Designing a minibinder against the ribonuclease P protein component

The target is the ribonuclease P protein component from Actinomycetes.

Target sequence: MLPAAHRMRDGDAFRTTIRYGAKAVQSDLVVHLSDASTPTDTTSVGFVVSKAVGNAVVRNRVKRRLRHAVVAPLSDLSTGHRLVIRALATSADSTYSQLEQEIAAGLGKAHEKLRR

Starting binder sequence: SHAGESPAERLERLLEWASMYMEFMGSDDLDSLRSFLLQLVRDDAIEATGGREPPDEAAVRADADATLETYLERERAQ

Modelled complex:
Amino acid sequence: MLPAAHRMRDGDAFRTTIRYGAKAVQSDLVVHLSDASTPTDTTSVGFVVSKAVGNAVVRNRVKRRLRHAVVAPLSDLSTGHRLVIRALATSADSTYSQLEQEIAAGLGKAHEKLRR
Amino acid sequence: SHAGESPAERLERLLEWASMYMEFMGSDDLDSLRSFLLQLVRDDAIEATGGREPPDEAAVRADADATLETYLERERAQ
């Protein structure tokens, strides 16, 4: 369960994170990661579920599962980031364990790219 | 960079962005979508010159409006 304080609400943050952020593609999702304005800012997290995943009911279910699956991987990341997770067409068929593992792996790869 | 991107490939990319933005916002606020597309197209124009020239704002606006019109046409077709 992702706390409300982590919810990304800013459209410009969303655009710049996806467009200019570090990108790590996984089997069922893509991780986009960028730096927030201040290193001590609470990391903001946004979710996008592709229309290829299904109807609104299916997409809302996938988004809810991602909100839960992000919590443990996010706790291993320092503050001061912007994170967008984009679900791919196959994500509705993925297990919770697969989604969590992919987020953790994607965050690790994207974070390495940012530090370079 | 998007060098070698055909006009059709570029349009599909912009339409994907429009769809992603609307999913992120969770609403059908078309003024907000238009502003988002305008920024996206402006970013493309600025990157095309490496930031050395200001974008042609009339061309940017026309491009964003045409993209929005195409997006809406496809949404109605679904």

Every structure here, and every verdict on whether a change helps, harms or preserves binding, is computed rather than measured.

Problem. In the binder's first helix, Phe24 lies against target Met8, Arg9, Asp10 and Phe14; in its second, Phe36 meets target Phe14 and Arg15. What do p.Phe24Tyr and p.Phe36Met do?

Solution. The pair is predicted to be deleterious. Tyr24 hydrogen-bonds to the Met8 backbone but leaves Arg9 and Asp10, while Met36 only grazes Arg15. The new bond may not repay the lost packing.

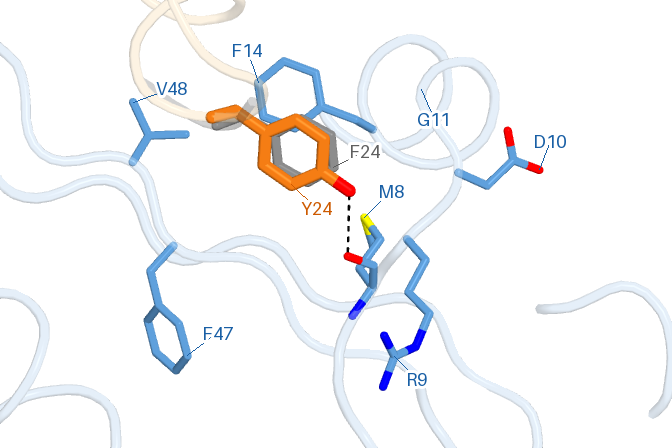
The change p.Phe24Tyr near target Met8 and Phe14, with the old side chain gray, the new one orange and target residues blue. Throughout, dashed lines are the polar contacts of just the one model drawn; only those that persist from model to model count as bonds in the text.

Problem. Binder Tyr21, in the first helix, brushes target Gly11 and Phe14, beside Phe24 on the target's Met8 loop. How do p.Tyr21Ile and p.Phe24His fare?

Solution. They are computed to be strongly unfavorable. The binder cannot be placed reliably, so there are no contacts to explain why.

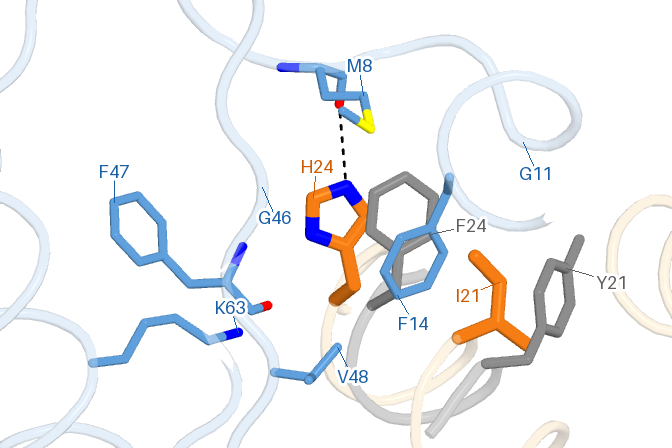
The changes p.Phe24His and p.Tyr21Ile near target Met8, Gly11 and Phe14.

Problem. Asp44, in the binder's second helix, forms a salt bridge with target Arg19; Tyr71, in its third, has no lasting target contact. What follows from p.Asp44Arg and p.Tyr71Gly?

Solution. A strongly deleterious effect is predicted, with no dependable model of the complex. Arginine may repel Arg19, and glycine may destabilize its helix.

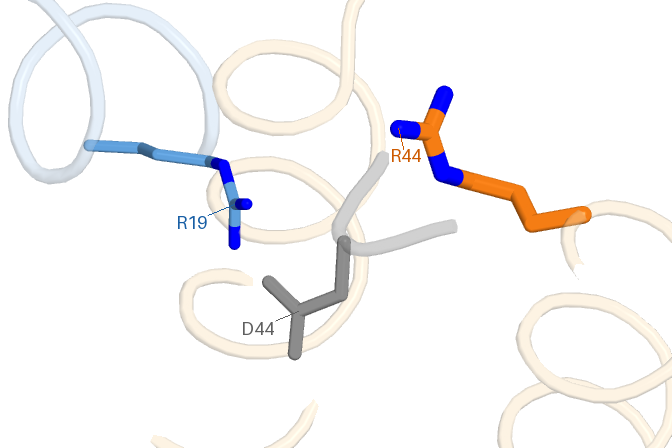
The change p.Asp44Arg near target Arg19, with the variant overlaid on the earlier design's pose.

Problem. Along the binder's second helix, Leu40 touches target Arg19, while Glu47 salt-bridges that arginine and hydrogen-bonds to target Tyr20. What about p.Leu40Val with p.Glu47Asp?

Solution. This variant is predicted to be strongly beneficial and becomes the running best. Val40 rests against target Arg15, while Asp47 keeps the polar links and also packs against Tyr20, as does binder Asp43. Shorter side chains may let the helix sit more snugly.

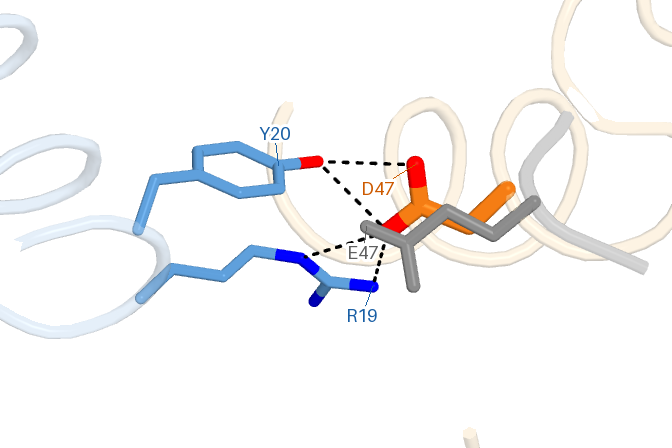
The change p.Glu47Asp beside target Arg19 and Tyr20.

Problem. Binder Val40 now meets target Arg15, and Asp47 engages target Arg19 and Tyr20. How do p.Val40Met and p.Asp47Glu compare?

Solution. The combination is computed to be unfavorable. Met40 reaches both arginines, but Glu47 loses the packing against Tyr20, and binder Glu23 loses a salt bridge to target Lys63. Added bulk may shift the binder.

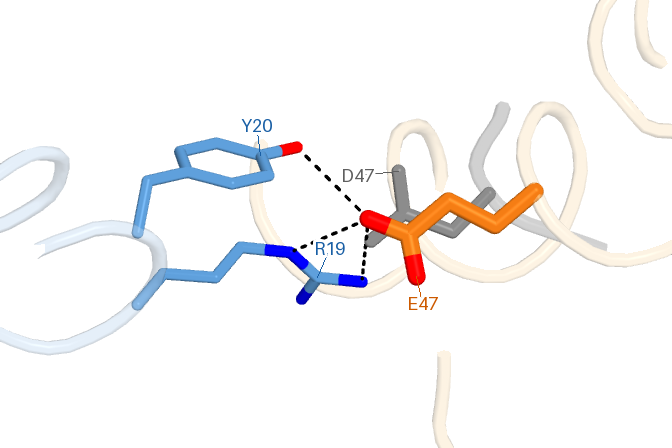
The change p.Asp47Glu beside target Arg19 and Tyr20.

Problem. His2, in a binder loop, skims target Arg19, which binder Asp47 holds along with target Tyr20. What if p.His2Phe accompanies p.Asp47Glu?

Solution. The result is predicted to be neutral, and the running best stands. Phe2 remains peripheral, and Glu47 keeps the aspartate's contacts. Position 47 seems to accept either acid, hinting that position 40 matters more in the preceding two variants.

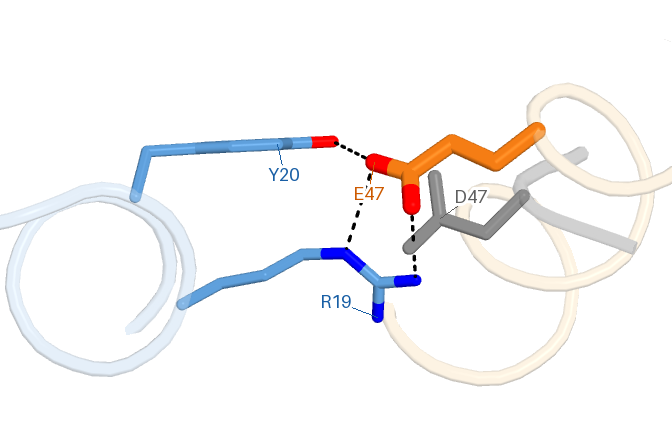
Target Arg19 and Tyr20 around the change p.Asp47Glu.

Problem. Binder Phe24 covers the target's Met8 loop and Phe14, and binder Phe36 touches Phe14 and Arg15. What comes of p.Phe24Leu and p.Phe36Ile?

Solution. Together they are computed to be very unfavorable. Leu24 retains only Phe14, while Ile36 meets target Gly11 and Arg15. Both remain hydrophobic, so the missing ingredient may be the broad face of a ring.

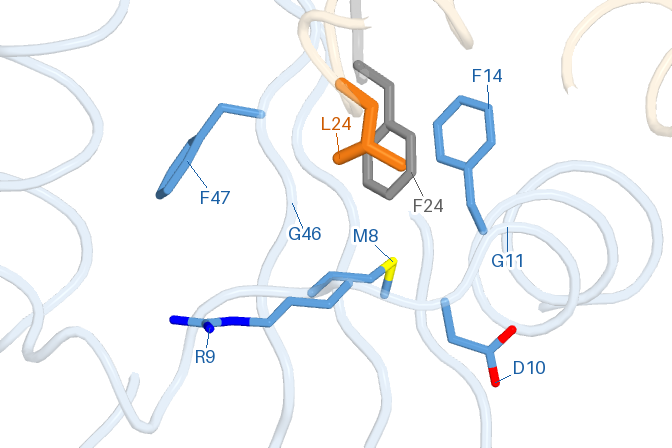
The change p.Phe24Leu among target Met8, Arg9, Asp10 and Phe14.

Problem. Asp43, in the binder's second helix, salt-bridges target Arg15 and Arg19 and touches Tyr20; Asp47 shares the latter two partners. What do p.Asp43Glu and p.Asp47Glu bring?

Solution. They are predicted to be neutral and are not kept. The glutamates preserve the salt bridges, suggesting that charge matters more than length here.

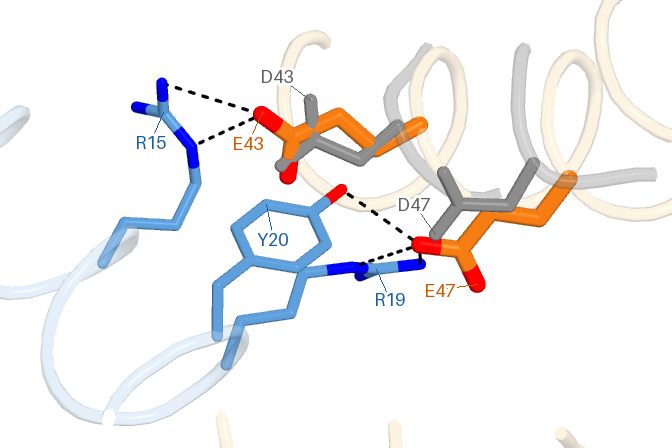
The changes p.Asp43Glu and p.Asp47Glu facing target Arg15, Arg19 and Tyr20.

Problem. Phe36 and Gln39, in the binder's second helix, both lean on target Arg15, and Phe36 also meets target Phe14. How does p.Phe36Gln with p.Gln39Tyr turn out?

Solution. It is computed to be unfavorable. Gln36 hydrogen-bonds to target Asp12 and Arg15 but leaves Phe14, while Tyr39 stays against Arg15. Binder Trp17 loses target Ile18 and Arg19. Polar bonds may be a poor trade for that packing.

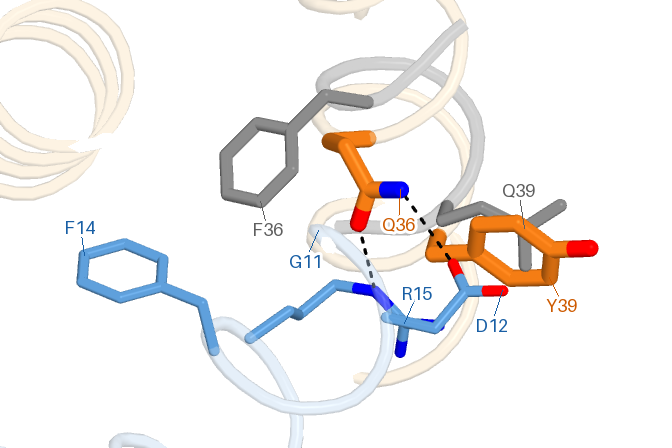
The changes p.Phe36Gln and p.Gln39Tyr near target Asp12, Phe14 and Arg15.

Problem. Binder Asp44 pairs with target Arg19, and Glu75, in the third helix, pairs with target Lys51. What is the effect of p.Asp44Gln and p.Glu75Val?

Solution. The prediction is strongly deleterious. Gln44 hardly reaches Arg19, and Val75 has no persistent target partner. Losing these salt bridges is the likely cost, though their shares cannot be separated.

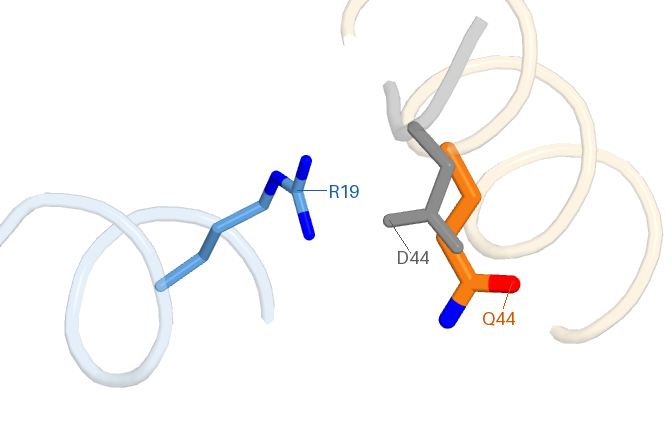
The change p.Asp44Gln beside target Arg19.

Problem. With binder Phe24 against the target's Met8 loop and Phe14, and Val40 against target Arg15, what do p.Phe24Tyr and p.Val40Met produce?

Solution. This pairing is computed to be highly unfavorable. Tyr24 again bonds to the Met8 backbone while giving up target Arg9 and Asp10. Met40 spreads onto target Arg19, and binder Asp47 loses its hydrogen bond to target Tyr20. The fit may suffer in both patches.

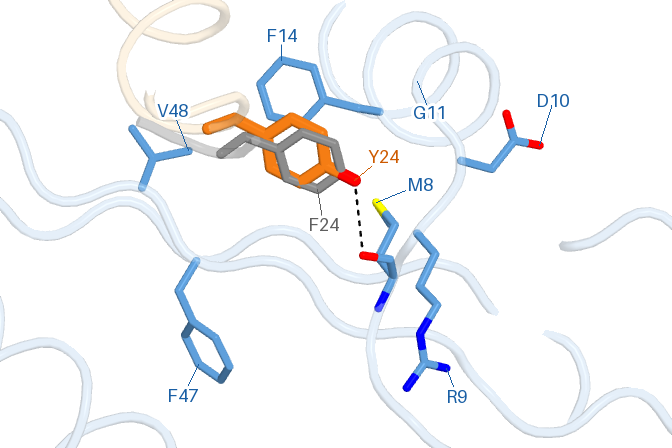
The change p.Phe24Tyr among target Met8, Arg9, Asp10 and Phe14.

Problem. Binder Val40 touches target Arg15, and Asp43 bridges to target Arg15 and Arg19. Where do p.Val40Ile and p.Asp43Met lead?

Solution. They are predicted to be strongly deleterious. Ile40 keeps its contact, and Met43 lies against both arginines and target Tyr20, but the salt bridges vanish. Packing apparently cannot replace the charge.

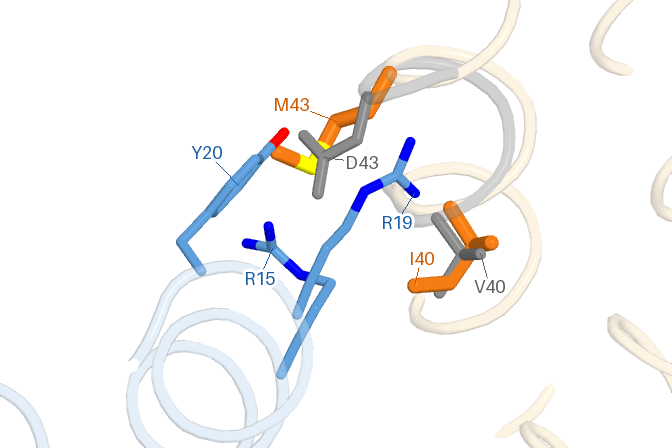
The changes p.Asp43Met and p.Val40Ile facing target Arg15, Arg19 and Tyr20.

Problem. Glu23, in the binder's first helix, touches target Val49 and salt-bridges Arg59 and Lys63; binder Gln39 rests on target Arg15. What about p.Glu23Asp with p.Gln39Gly?

Solution. Computed to be favorable, this variant becomes the running best. Asp23 gives up Arg59 but keeps the Lys63 bridge and adds backbone hydrogen bonds with Val49 and Lys63. Gly39 scarcely meets Arg15. The new bonds may explain the gain, although neither change is tested alone.

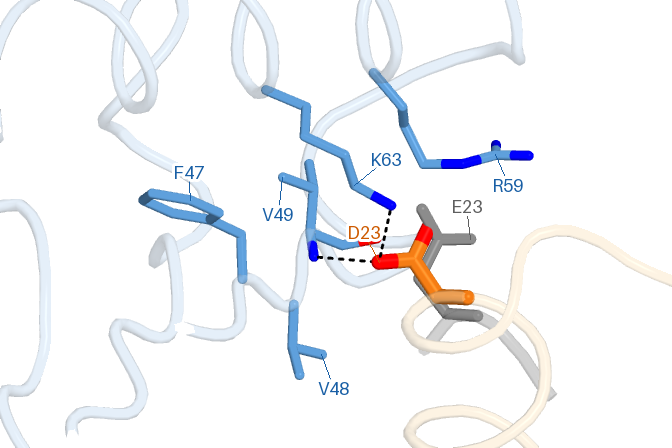
The change p.Glu23Asp near target Val49, Arg59 and Lys63.

Problem. Trp17, in the binder's first helix, spans target Arg15, Ile18 and Arg19. Binder Asp43 now bridges to Arg15 and touches Arg19 and Tyr20. How do p.Trp17Leu and p.Asp43Trp fare?

Solution. The variant is predicted to be severely deleterious, and its placement on the target is uncertain. Removing a broad ring and an acid from beside the arginines is a plausible cause, but no contacts confirm it.

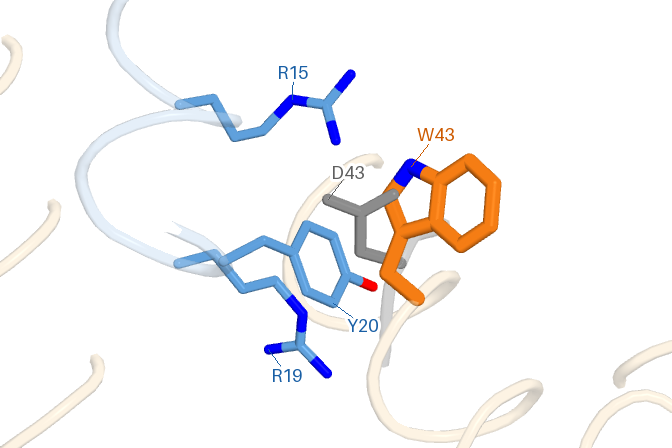
The change p.Asp43Trp near target Arg15, Arg19 and Tyr20.

Problem. Binder Phe24 now reaches target Gly46 as well as the Met8 loop and Phe14, and the binder's terminal Gln78 hydrogen-bonds to target Lys51. What follows from p.Phe24Ile and p.Gln78Asn?

Solution. A very unfavorable outcome is computed. Ile24 touches only target Phe14 and Val48, and Asn78 loses the hydrogen bond. Both replacements may be too short for the original contacts.

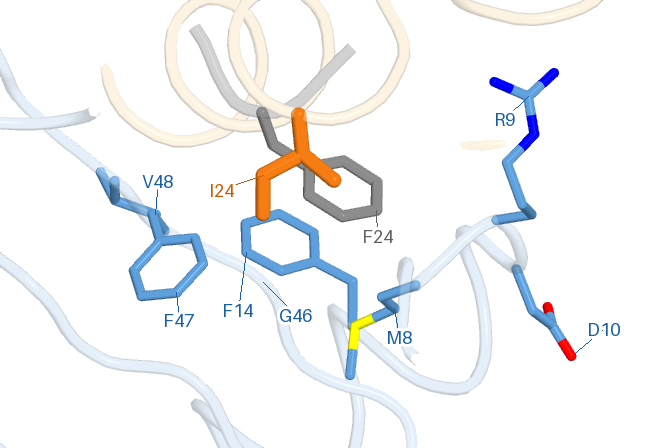
The change p.Phe24Ile among target Met8, Phe14, Gly46 and Val48.

Problem. In the binder's first helix, Arg13 sits near the like-charged target Arg19, and Met20 contacts target Phe14, Val48 and Arg86. What do p.Arg13Glu and p.Met20Tyr do?

Solution. They are predicted to be strongly deleterious. Glu13 removes the like-charge pairing but finds no stable partner. The new tyrosine trades Arg86 for target Ser50, and binder Tyr21 loses Phe14. A rigid ring may fit less well here than flexible methionine.

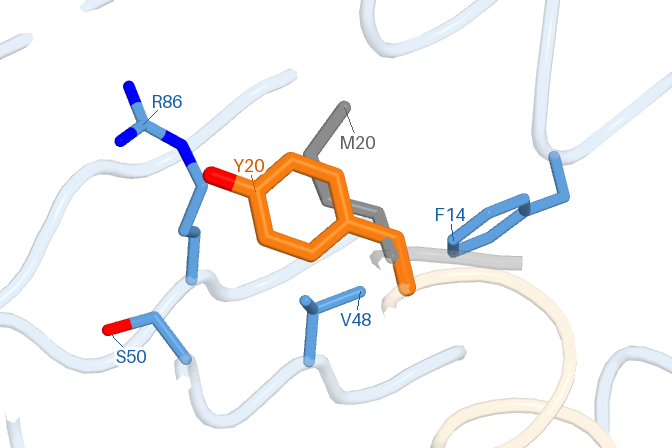
The change p.Met20Tyr among target Phe14, Val48, Ser50 and Arg86.

Problem. Binder Phe24 contacts target Met8, Arg9, Asp10, Phe14 and Gly46, while Glu53, in a binder loop, has no regular target partner. What comes of p.Phe24Trp and p.Glu53Val?

Solution. The pair is predicted to be beneficial and joins the running best. Trp24 keeps all those contacts and adds target Gly11; Val53 stays out of the interface. Fuller coverage by the larger ring is the likelier reason, though an indirect effect of Val53 remains possible.

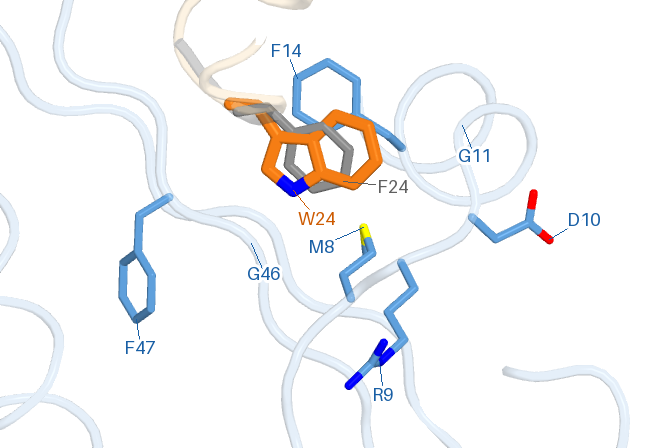
The change p.Phe24Trp among target Met8, Gly11, Phe14 and Gly46.

Problem. Binder Arg13 still lies near target Arg19, and Asp43 pairs with target Arg15. How do p.Arg13Asn and p.Asp43Lys compare?

Solution. These changes are computed to be strongly unfavorable. Asn13 only brushes Arg19, and Lys43 makes glancing contact with both arginines and target Tyr20. Binder Asp23 also loses its bridge to target Lys63. Lysine probably turns attraction into repulsion.

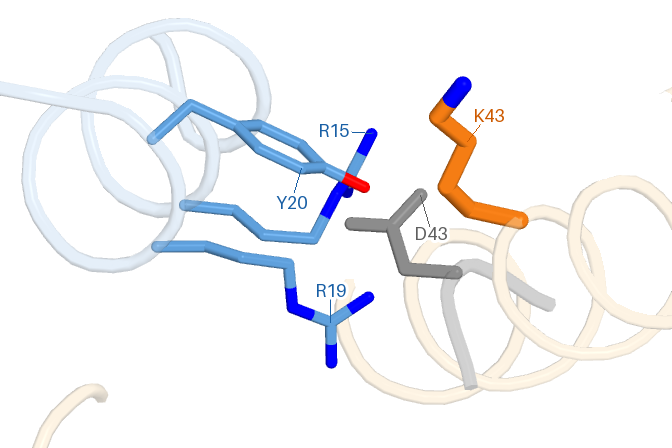
The change p.Asp43Lys facing target Arg15, Arg19 and Tyr20.

Problem. Binder Trp17 lies across target Arg15, Ile18 and Arg19, while Gly39 hardly meets Arg15. What is the effect of p.Trp17Met and p.Gly39Gln?

Solution. It is predicted to be deleterious, so the running best stands. Gln39 regains its contact with Arg15, but Met17 merely grazes Ile18. Losing the tryptophan's broad surface probably outweighs what glutamine restores.

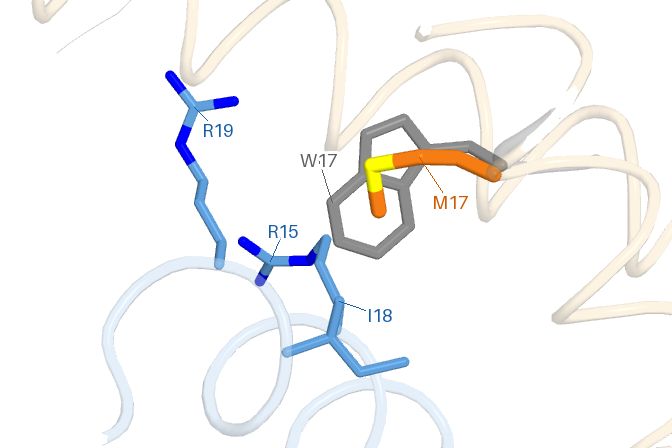
The change p.Trp17Met near target Arg15, Ile18 and Arg19.

The best design overall carries p.Glu23Asp, p.Phe24Trp, p.Gln39Gly, p.Leu40Val, p.Glu47Asp and p.Glu53Val, and is computed to be far more favorable than the start.

Final binder sequence: SHAGESPAERLERLLEWASMYMDWMGSDDLDSLRSFLLGVVRDDAIDATGGRVPPDEAAVRADADATLETYLERERAQ

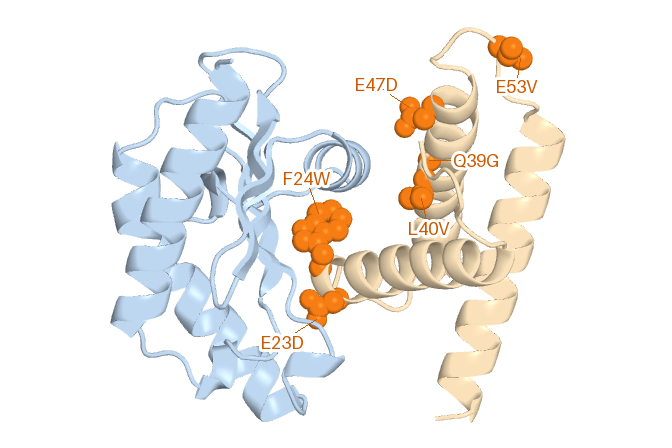
The whole final complex, with the target pale blue, the binder pale orange and side chains that differ from the start as orange spheres.

What does this target want from a binder? Since the changes come in pairs, preferences at single positions are inferences. On the binder's first helix, the predictions favor a large aromatic at 24, preferably tryptophan, against the target's Met8 loop and Phe14. They also favor tryptophan at 17 across target Arg15, Ile18 and Arg19, methionine at 20 against target Val48, and aspartate at 23 beside target Val49 and Lys63.

On the second helix, they favor phenylalanine at 36, compact valine at 40, and acids at 43, 44 and 47 facing target Arg15, Arg19 and Tyr20, with either acid tolerated at 43 and 47. On the third, Glu75 supplies a partner for target Lys51. The predictions argue against neutralizing or reversing those acids, enlarging position 40, removing the rings at 17 and 36, or putting tyrosine, histidine, leucine or isoleucine at 24.